Q: The target is the N-terminal SAM-like domain of a Geodermatophilus phage integrase: MTVAAWSEQWLAAQTGIKPSTRYRYGSLLRTHVLPLWGRYRLADVTHAEVAAWVASLRSKASAPSTVRQAHRVFSLLLELAVRDGRIPAIRPPAFPCRG

The starting antibody Fv is: VH: EVQLVESGGGLIQPGGSLRLSCVVSGFDINLSSMSWIRQAPGKGLEWVSVIYFTGRIHYADSVKGRFTISRDSSQNTLYLQMNSLRAEDTAVYYCARDYGNTEAWGQGTLVTVSS VL: DIQMTQSPSPLSASVGDRVTITCQASQDIRKSLNWYQQKPGKAPKLLIHDASSLQAGVPSRFSGSGSGTDFTFTISSLQPEDIATYYCQQTYDTPETFGGGTKVEIK

Modelled complex:
Amino acid sequence: MTVAAWSEQWLAAQTGIKPSTRYRYGSLLRTHVLPLWGRYRLADVTHAEVAAWVASLRSKASAPSTVRQAHRVFSLLLELAVRDGRIPAIRPPAFPCRG
Amino acid sequence: EVQLVESGGGLIQPGGSLRLSCVVSGFDINLSSMSWIRQAPGKGLEWVSVIYFTGRIHYADSVKGRFTISRDSSQNTLYLQMNSLRAEDTAVYYCARDYGNTEAWGQGTLVTVSS
Amino acid sequence: DIQMTQSPSPLSASVGDRVTITCQASQDIRKSLNWYQQKPGKAPKLLIHDASSLQAGVPSRFSGSGSGTDFTFTISSLQPEDIATYYCQQTYDTPETFGGGTKVEIK
Repeated sequence: MTVAAWSEQWLAAQTGIKPSTRYRYGSLLRTHVLPLWGRYRLADVTHAEVAAWVASLRSKASAPSTVRQAHRVFSLLLELAVRDGRIPAIRPPAFPCRG
Repeated sequence: EVQLVESGGGLIQPGGSLRLSCVVSGFDINLSSMSWIRQAPGKGLEWVSVIYFTGRIHYADSVKGRFTISRDSSQNTLYLQMNSLRAEDTAVYYCARDYGNTEAWGQGTLVTVSS
Repeated sequence: DIQMTQSPSPLSASVGDRVTITCQASQDIRKSLNWYQQKPGKAPKLLIHDASSLQAGVPSRFSGSGSGTDFTFTISSLQPEDIATYYCQQTYDTPETFGGGTKVEIK
């Protein structure tokens, strides 16, 4: 499924948030996320690609709060995609952690 | 103003090769996803290939292994290298900008594959 | 791939008629559907995105509705300049496939 299709489904699932917050999420998606990511296959999105995108927004002198909000909204919808099994979760390392 | 101009179409024999170009203006080609879409004479629209703004590429099964999409940021140009052409590849080829939706299209360039 | 089936094709109507075109998806695509107009010899033009959202500058006689698998495109009062072929496109999954098109002609 495309990121655009998932974002519609994700936004519809946000039933416990204020109407103004839902409107703001929709605005951030339409203005900053979906123009570039909307046609992307959801399963293809990587952390490295998202990090590069955030860096590009900062280098374009976009307002820092807008960059943070756009990144946060995209991260929230990707986190749900991981939980719902639409994107593979990052597996823990096979070796024990060292303290 | 966004403009897209295709070129490089023509008449070619089966098994031949052509390279299509799409020169864009009004936006940086690397900051958008770009597609090739074709339309056989008297037929509907068929997606061919996309290059995403990250450089990730997908092809329709009908062209995979024969067609190569690419872009040149210094010339703001999208390319489609078409090898091993077949009669069923005969179509008008459109380049398009995918910016949320497929909102901007070129006027197309005709490719005819015939003996 | 998601198959998109349009009907009718072709369609003849008179100026002033209400024209209805349907599009059926082979699976639930929610509202992830666009409508395009293609006039003879021209590139397609996006009219409607996300099933019902009208693009800026598109006349209000054009509308779209539906969700899931069944979608409708309507011209409320057909005008001579609306002679074109109309295509639906699903944007739910890659590849974003098109319907076969509906050619609208004036009697």

Where do they meet?

A: The heavy chain covers the target's Pro35, Leu36, Trp37 and Tyr40 and reaches the acidic Asp44 and Glu49. The light chain lies against the target's N-terminus and first helix. Between them, target Arg39 forms salt bridges with H:Asp98 and L:Glu96.

H: and L: mark heavy- and light-chain residues, and unprefixed residues belong to the target. Numbering runs sequentially along each chain. Every structure and effect on binding here comes from computation rather than experiment.

Q: What does H:Ser33Asp + H:Tyr52Phe do in the first trial?

A: It is expected to reduce affinity sharply relative to the parent, meaning the best design so far. In the parent, H:Ser33 in CDR-H1 grazes Leu36, while H:Tyr52 in CDR-H2 rests against Arg39 and Tyr40 and hydrogen-bonds to the Arg39 backbone. The variant cannot be placed reliably, so its contacts are unknown. Losing the hydroxyl or putting a charge beside Leu36 could each be costly.

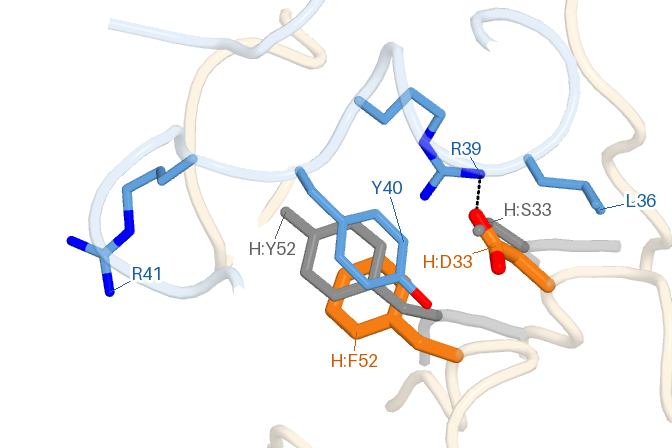
H:Ser33Asp + H:Tyr52Phe is shown near Leu36, Arg39 and Tyr40, with old side chains gray, new ones orange and target residues blue. Throughout, dashed lines are the polar contacts of just the one model drawn; only those that persist from model to model count as bonds in the text.

Q: How about H:Gly100Asp + L:Arg30Tyr?

A: That is a poorer predicted binder. In CDR-H3, H:Asp100 keeps glycine's backbone hydrogen bond with Pro35 and adds packing there. In CDR-L1, tyrosine gains a hydrogen bond to Gln9 but gives up arginine's salt bridge with Glu8. H:Phe53 also loses contact with Tyr40. The losses seem to outweigh the gains, though neither swap can be singled out.

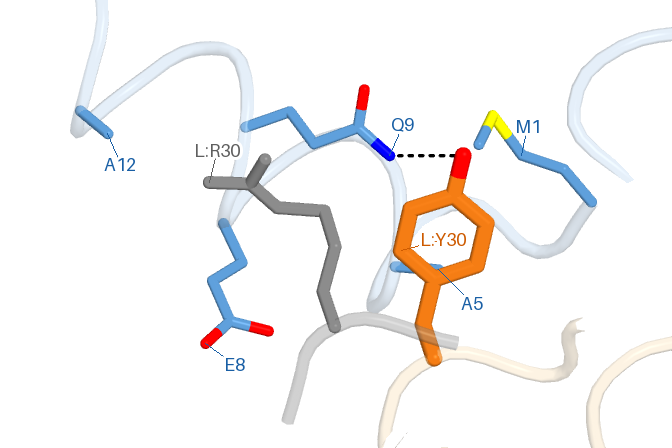
L:Arg30Tyr is shown with Ala5, Glu8 and Gln9.

Q: And H:Tyr99Trp + L:Thr91Asp?

A: Predicted affinity falls steeply. In the parent, H:Tyr99 lies against Pro35 and Leu36, and the backbone of L:Thr91 in CDR-L3 hydrogen-bonds to Thr2. No dependable arrangement emerges for the variant, so contacts cannot say whether the larger ring or the new charge is responsible.

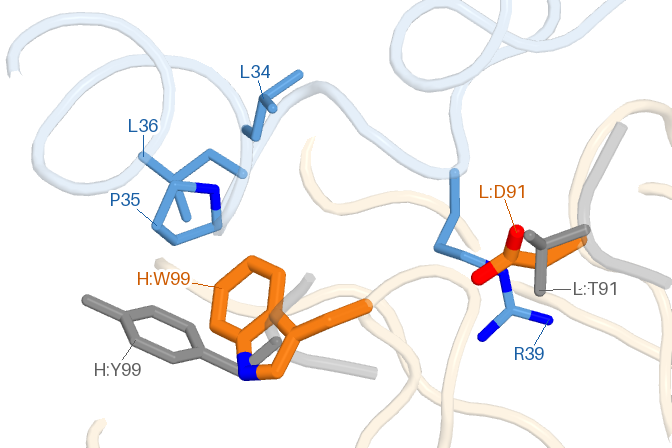
H:Tyr99Trp + L:Thr91Asp is overlaid on the parent's pose beside Pro35, Leu36 and Arg39.

Q: What happens with H:Arg56Lys?

A: This swap is expected to enhance affinity, and the variant becomes the parent. Lysine in CDR-H2 keeps the salt bridge with Glu49 and the packing against Tyr40 and Asp44, though in this model it lacks arginine's hydrogen bonds to Tyr40 and the Asp44 backbone. A slimmer cation may fit this acidic edge more easily, but the contacts alone do not explain the gain.

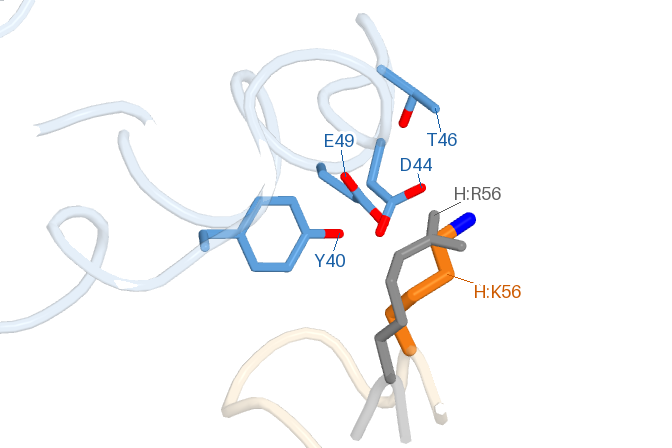
H:Arg56Lys is shown among Tyr40, Asp44 and Glu49.

Q: What about H:Leu31Asn + H:Asp98Tyr?

A: The pair gives a better predicted binder, and both swaps carry forward. H:Leu31 only brushes Leu36 and Lys60, whereas asparagine's amide hydrogen-bonds to Lys60. H:Tyr98 gives up aspartate's salt bridge but still lies against Arg39, which gains a hydrogen bond with L:Gln89. Aromatic rings often pair well with arginine, so either swap could contribute.

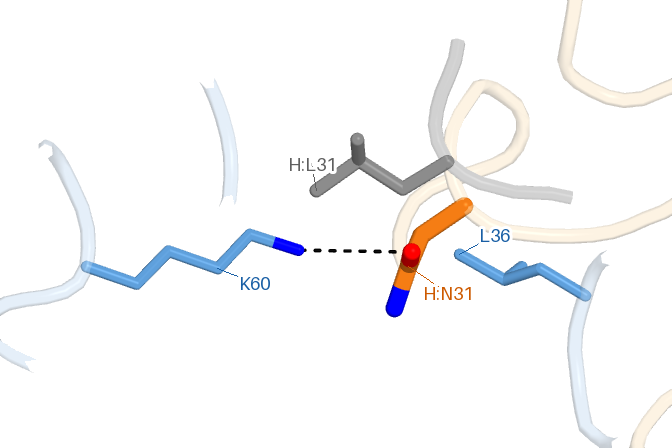
H:Leu31Asn is shown with Leu36 and Lys60.

Q: How does H:Ser33Arg fare?

A: It is a far poorer predicted binder. Where serine just reaches Leu36, arginine presses against Arg39, bringing positive charges together. Arg39 loses its hydrogen bond with L:Gln89 and its packing with L:Glu96, and H:His58 loses a hydrogen bond to Arg41. Repulsion and crowding are the likely causes.

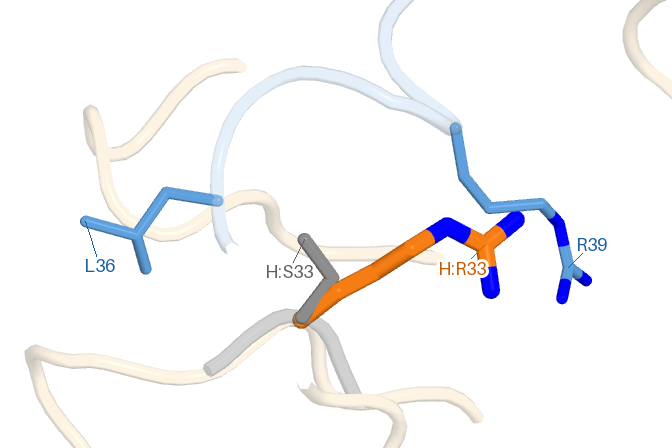
H:Ser33Arg is shown beside Leu36 and Arg39.

Q: What follows from H:Tyr52Pro + H:Tyr98Thr?

A: A large drop in affinity is expected. Proline still touches Tyr40, but threonine scarcely reaches Arg39, where the ring of H:Tyr98 sits in the parent. The binder shifts, gaining hydrogen bonds from its backbone to Tyr40 and Glu49, while H:Thr54 and H:Lys56 stop packing against Tyr40. Proline may distort CDR-H2, though this trial does not isolate it.

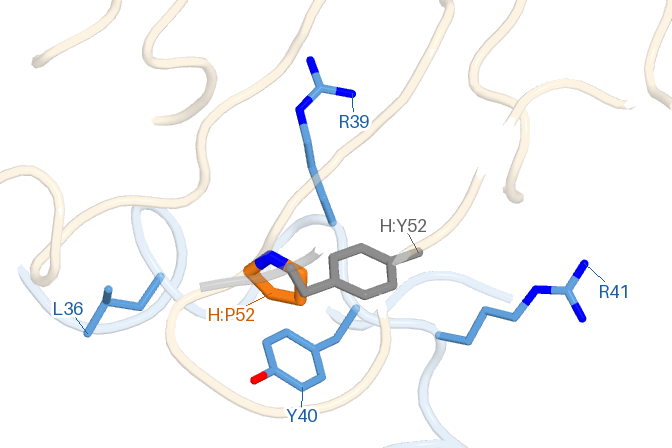
H:Tyr52Pro is shown with Arg39, Tyr40 and Arg41.

Q: And H:Phe53Asn + L:Thr91Arg?

A: These are expected to reduce affinity greatly. H:Phe53 in CDR-H2 spans Leu36 and Trp37, while asparagine reaches only Leu36. L:Arg91 lies against Arg39 as threonine does and adds a backbone hydrogen bond to Thr2, but it brings a like charge close to Arg39, which loses its bonds with H:Glu103 and L:Gln89. Both lost hydrophobic cover and repulsion are plausible costs.

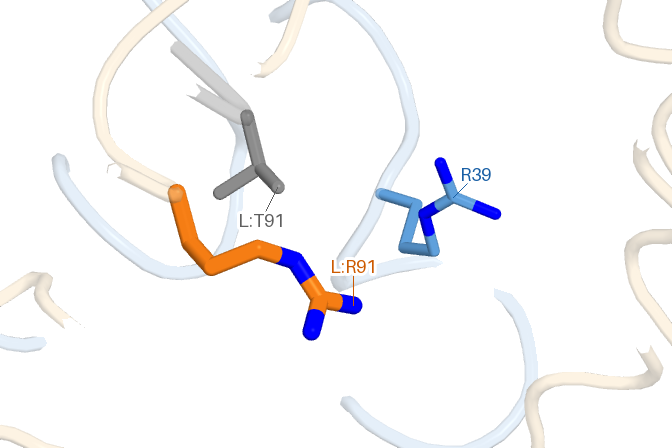
L:Thr91Arg is shown next to Arg39.

Q: What does H:Ser33Asn + L:Arg30Leu do?

A: It is expected to enhance affinity, and both swaps join the parent. H:Asn33 turns serine's glancing contact into a hydrogen bond with the Leu36 backbone. A neutral amide may suit this spot by adding reach without the charge of aspartate or arginine. L:Leu30 loses the Glu8 salt bridge and only skims Met1, Ala5 and Gln9. The new hydrogen bond is an appealing explanation, but the credit belongs to the pair.

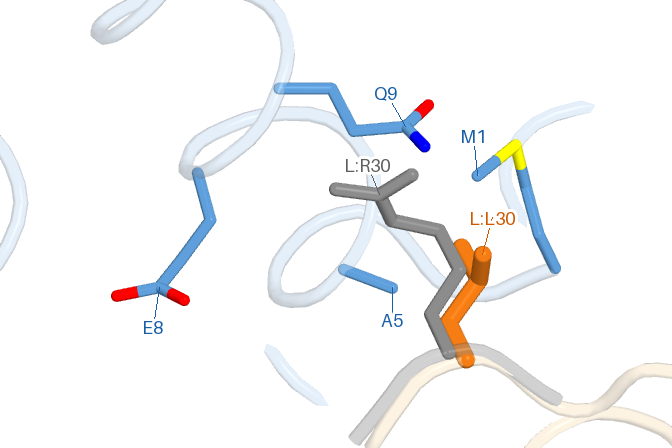
L:Arg30Leu is shown with Met1, Ala5, Glu8 and Gln9.

Q: How about L:Thr91Ser + L:Glu96Lys?

A: The result is a much poorer predicted binder. Both parent residues, in CDR-L3, sit against Arg39, and the glutamate forms a salt bridge with it. Serine merely grazes Thr2, and lysine hydrogen-bonds to the Arg39 backbone instead. The L:Gln89 bond to Arg39 also disappears. Reversing a charge beside that arginine probably hurts.

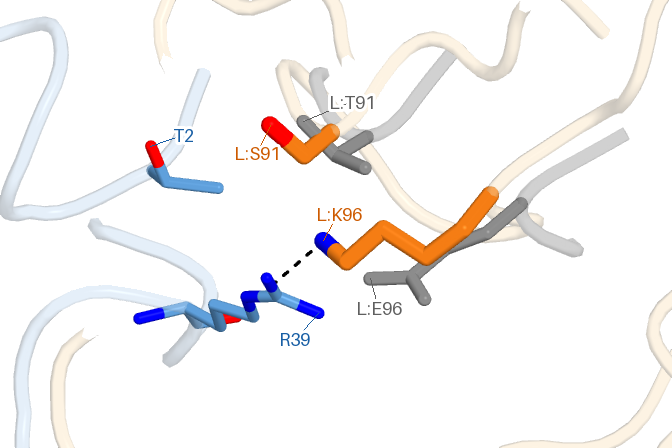
L:Thr91Ser + L:Glu96Lys is shown with Thr2 and Arg39.

Q: What comes of H:Phe53Leu + H:Tyr99Met?

A: Affinity is expected to fall substantially. Methionine keeps tyrosine's contacts with Pro35 and Leu36, but leucine holds only Leu36 and lets go of Trp37. The hydrogen bonds from H:Asn31, H:Asn33 and L:Gln89 vanish, although H:Thr54 gains one to Glu49. Hydrophobic character alone may not replace the shape of these rings.

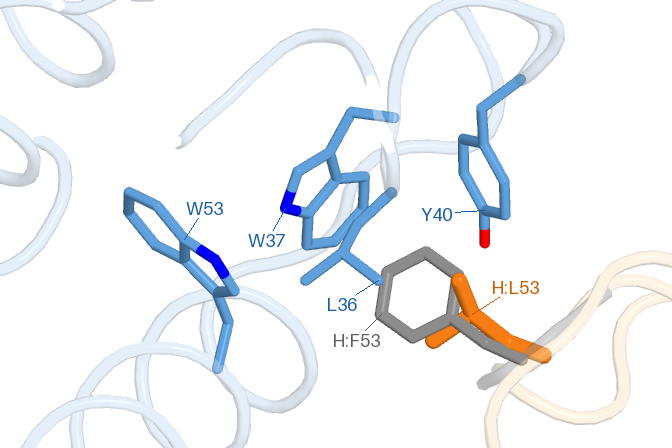
H:Phe53Leu is shown with Leu36, Trp37, Tyr40 and Trp53.

Q: And L:Leu30Phe + L:Tyr92Phe?

A: Predicted affinity is about the same, so the parent stays. L:Phe30 settles against Met1 and Gln9, which leucine only skims. L:Phe92 keeps the Met1 contact and adds Ala5, plus backbone hydrogen bonds with Met1 and Thr2. Meanwhile L:Gln89 loses its bond to Arg39. Either these changes cancel or extra contact at the N-terminus is worth little.

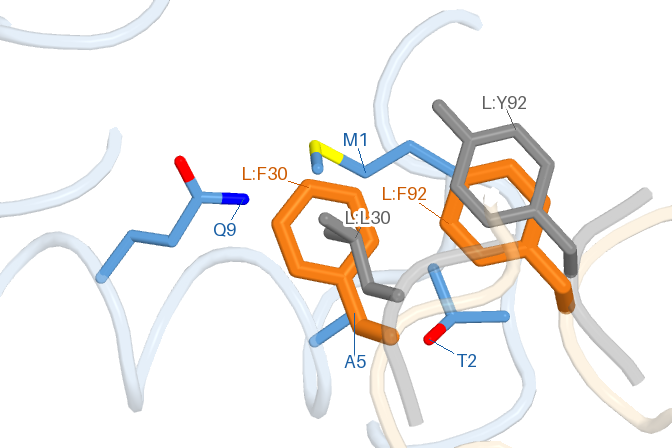
L:Leu30Phe + L:Tyr92Phe is shown with Met1, Thr2, Ala5 and Gln9.

Q: What about H:Phe53Ser + H:Tyr99Trp?

A: This is a far poorer predicted binder. Tryptophan covers Pro35 and Leu36 as tyrosine does, but serine loses Trp37 and makes only faint contact with Leu36 and Tyr40. H:Asn31 also loses its bond to Lys60, and H:Lys56 its packing against Tyr40. Serine is probably too small for this hydrophobic patch, though tryptophan's bulk may contribute.

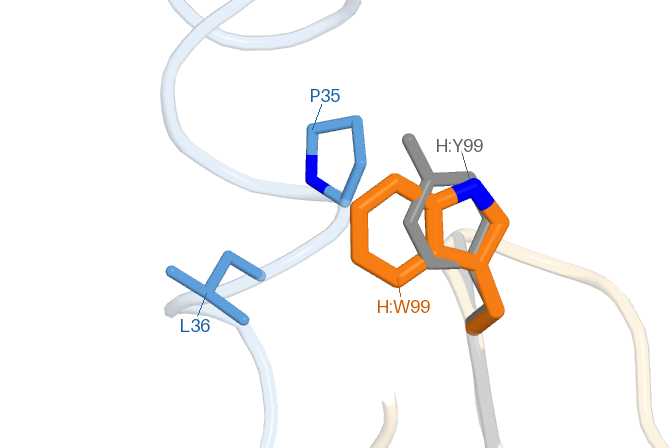
H:Tyr99Trp is shown beside Pro35 and Leu36.

Q: How does H:Phe53Leu + L:Leu30Ile turn out?

A: It is expected to reduce affinity sharply. L:Ile30 makes fuller contact than leucine with the first helix, at Ala5, Glu8 and Gln9. H:Leu53 again keeps Leu36 but misses Trp37, and H:Asn31 again loses Lys60. The same pattern with a different partner swap strengthens the case that the phenyl ring matters.

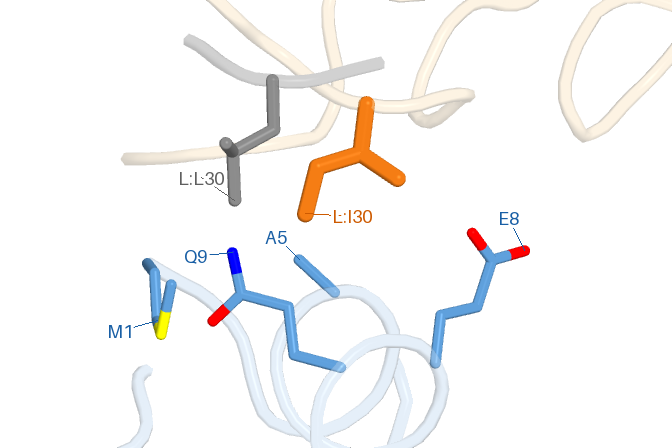
L:Leu30Ile is shown with Ala5, Glu8 and Gln9.

Q: What does H:Phe53Asn + H:Thr54Ala give?

A: It gives a much poorer predicted binder. Asparagine retains only Leu36. H:Thr54 nestles against Trp37, Tyr40 and Glu49 and hydrogen-bonds to Tyr40, whereas alanine touches Glu49 and bonds to Tyr40 through its backbone. Neither position now covers Trp37, and H:Lys56 loses its Glu49 salt bridge. New contacts from H:Tyr52 to Arg41 and Asp44 apparently cannot compensate.

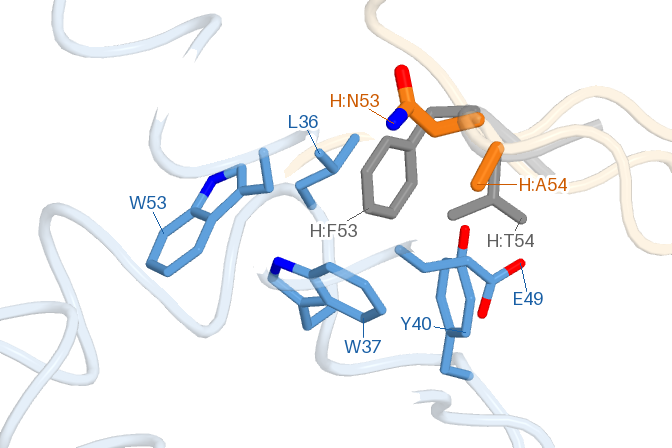
H:Phe53Asn + H:Thr54Ala is shown with Leu36, Trp37, Tyr40 and Glu49.

Q: And H:His58Arg + H:Tyr98Thr?

A: Expected affinity is essentially unchanged, and the parent is kept. H:His58 in CDR-H2 leans on Arg41 and hydrogen-bonds to Asp44. Arginine makes a salt bridge with Asp44 but sits near the like charge of Arg41, which may offset it. H:Thr98 maintains contact with Arg39 here, although H:Tyr52 and L:Gln89 lose their hydrogen bonds to that residue. The ring of H:Tyr98 thus seems replaceable in this setting.

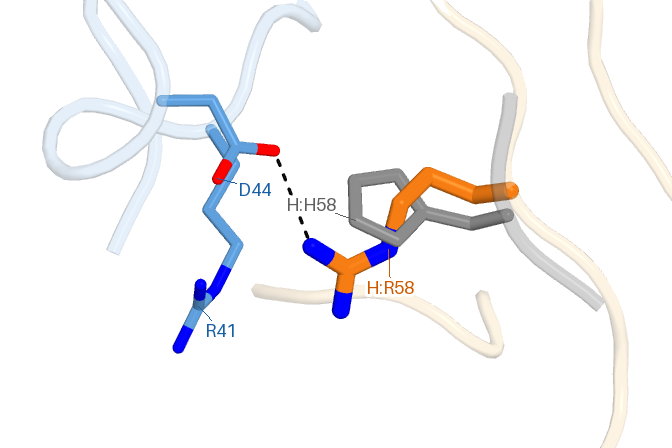
H:His58Arg is shown with Arg41 and Asp44.

Q: Which design comes out best overall?

A: The one carrying H:Leu31Asn + H:Ser33Asn + H:Arg56Lys + H:Asp98Tyr + L:Arg30Leu is a far better predicted binder than the start, with a confidently modelled interface. Its sequence is: VH: EVQLVESGGGLIQPGGSLRLSCVVSGFDINNSNMSWIRQAPGKGLEWVSVIYFTGKIHYADSVKGRFTISRDSSQNTLYLQMNSLRAEDTAVYYCARYYGNTEAWGQGTLVTVSS VL: DIQMTQSPSPLSASVGDRVTITCQASQDILKSLNWYQQKPGKAPKLLIHDASSLQAGVPSRFSGSGSGTDFTFTISSLQPEDIATYYCQQTYDTPETFGGGTKVEIK

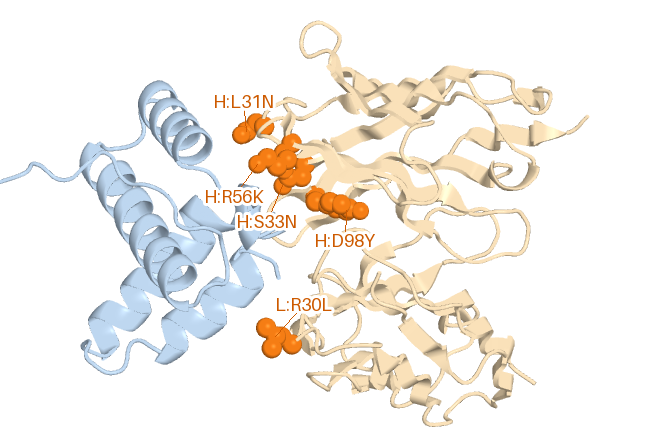
The whole complex is shown with the target pale blue, the binder pale orange and the side chains that differ from the start as orange spheres.

Q: What does this target want from a binder?

A: The predictions favor aromatic cover over Pro35, Leu36, Trp37 and Tyr40, supplied by H:Tyr52, H:Phe53 and H:Tyr99 with help from H:Thr54. The case is strongest for H:Phe53: every replacement loses its Trp37 contact and accompanies a large predicted drop, although each comes with a second swap.

Around that patch, they favor neutral amides at H:Asn31 and H:Asn33, bonding to Lys60 and the Leu36 backbone, and H:Lys56 rather than arginine facing Glu49. Arg39 is best surrounded by acidic and neutral partners: L:Glu96 and H:Glu103 for salt bridges, L:Gln89 for a hydrogen bond, and H:Tyr98 and L:Thr91 for packing. The light-chain contacts with the target's N-terminus look more tolerant of change.

The predictions argue against positive charge near Arg39, whether at H:33, L:91 or L:96, and against smaller side chains at H:53. Acid is no general remedy, since the paired swaps placing aspartate at H:33 or L:91 also give far poorer predicted binders.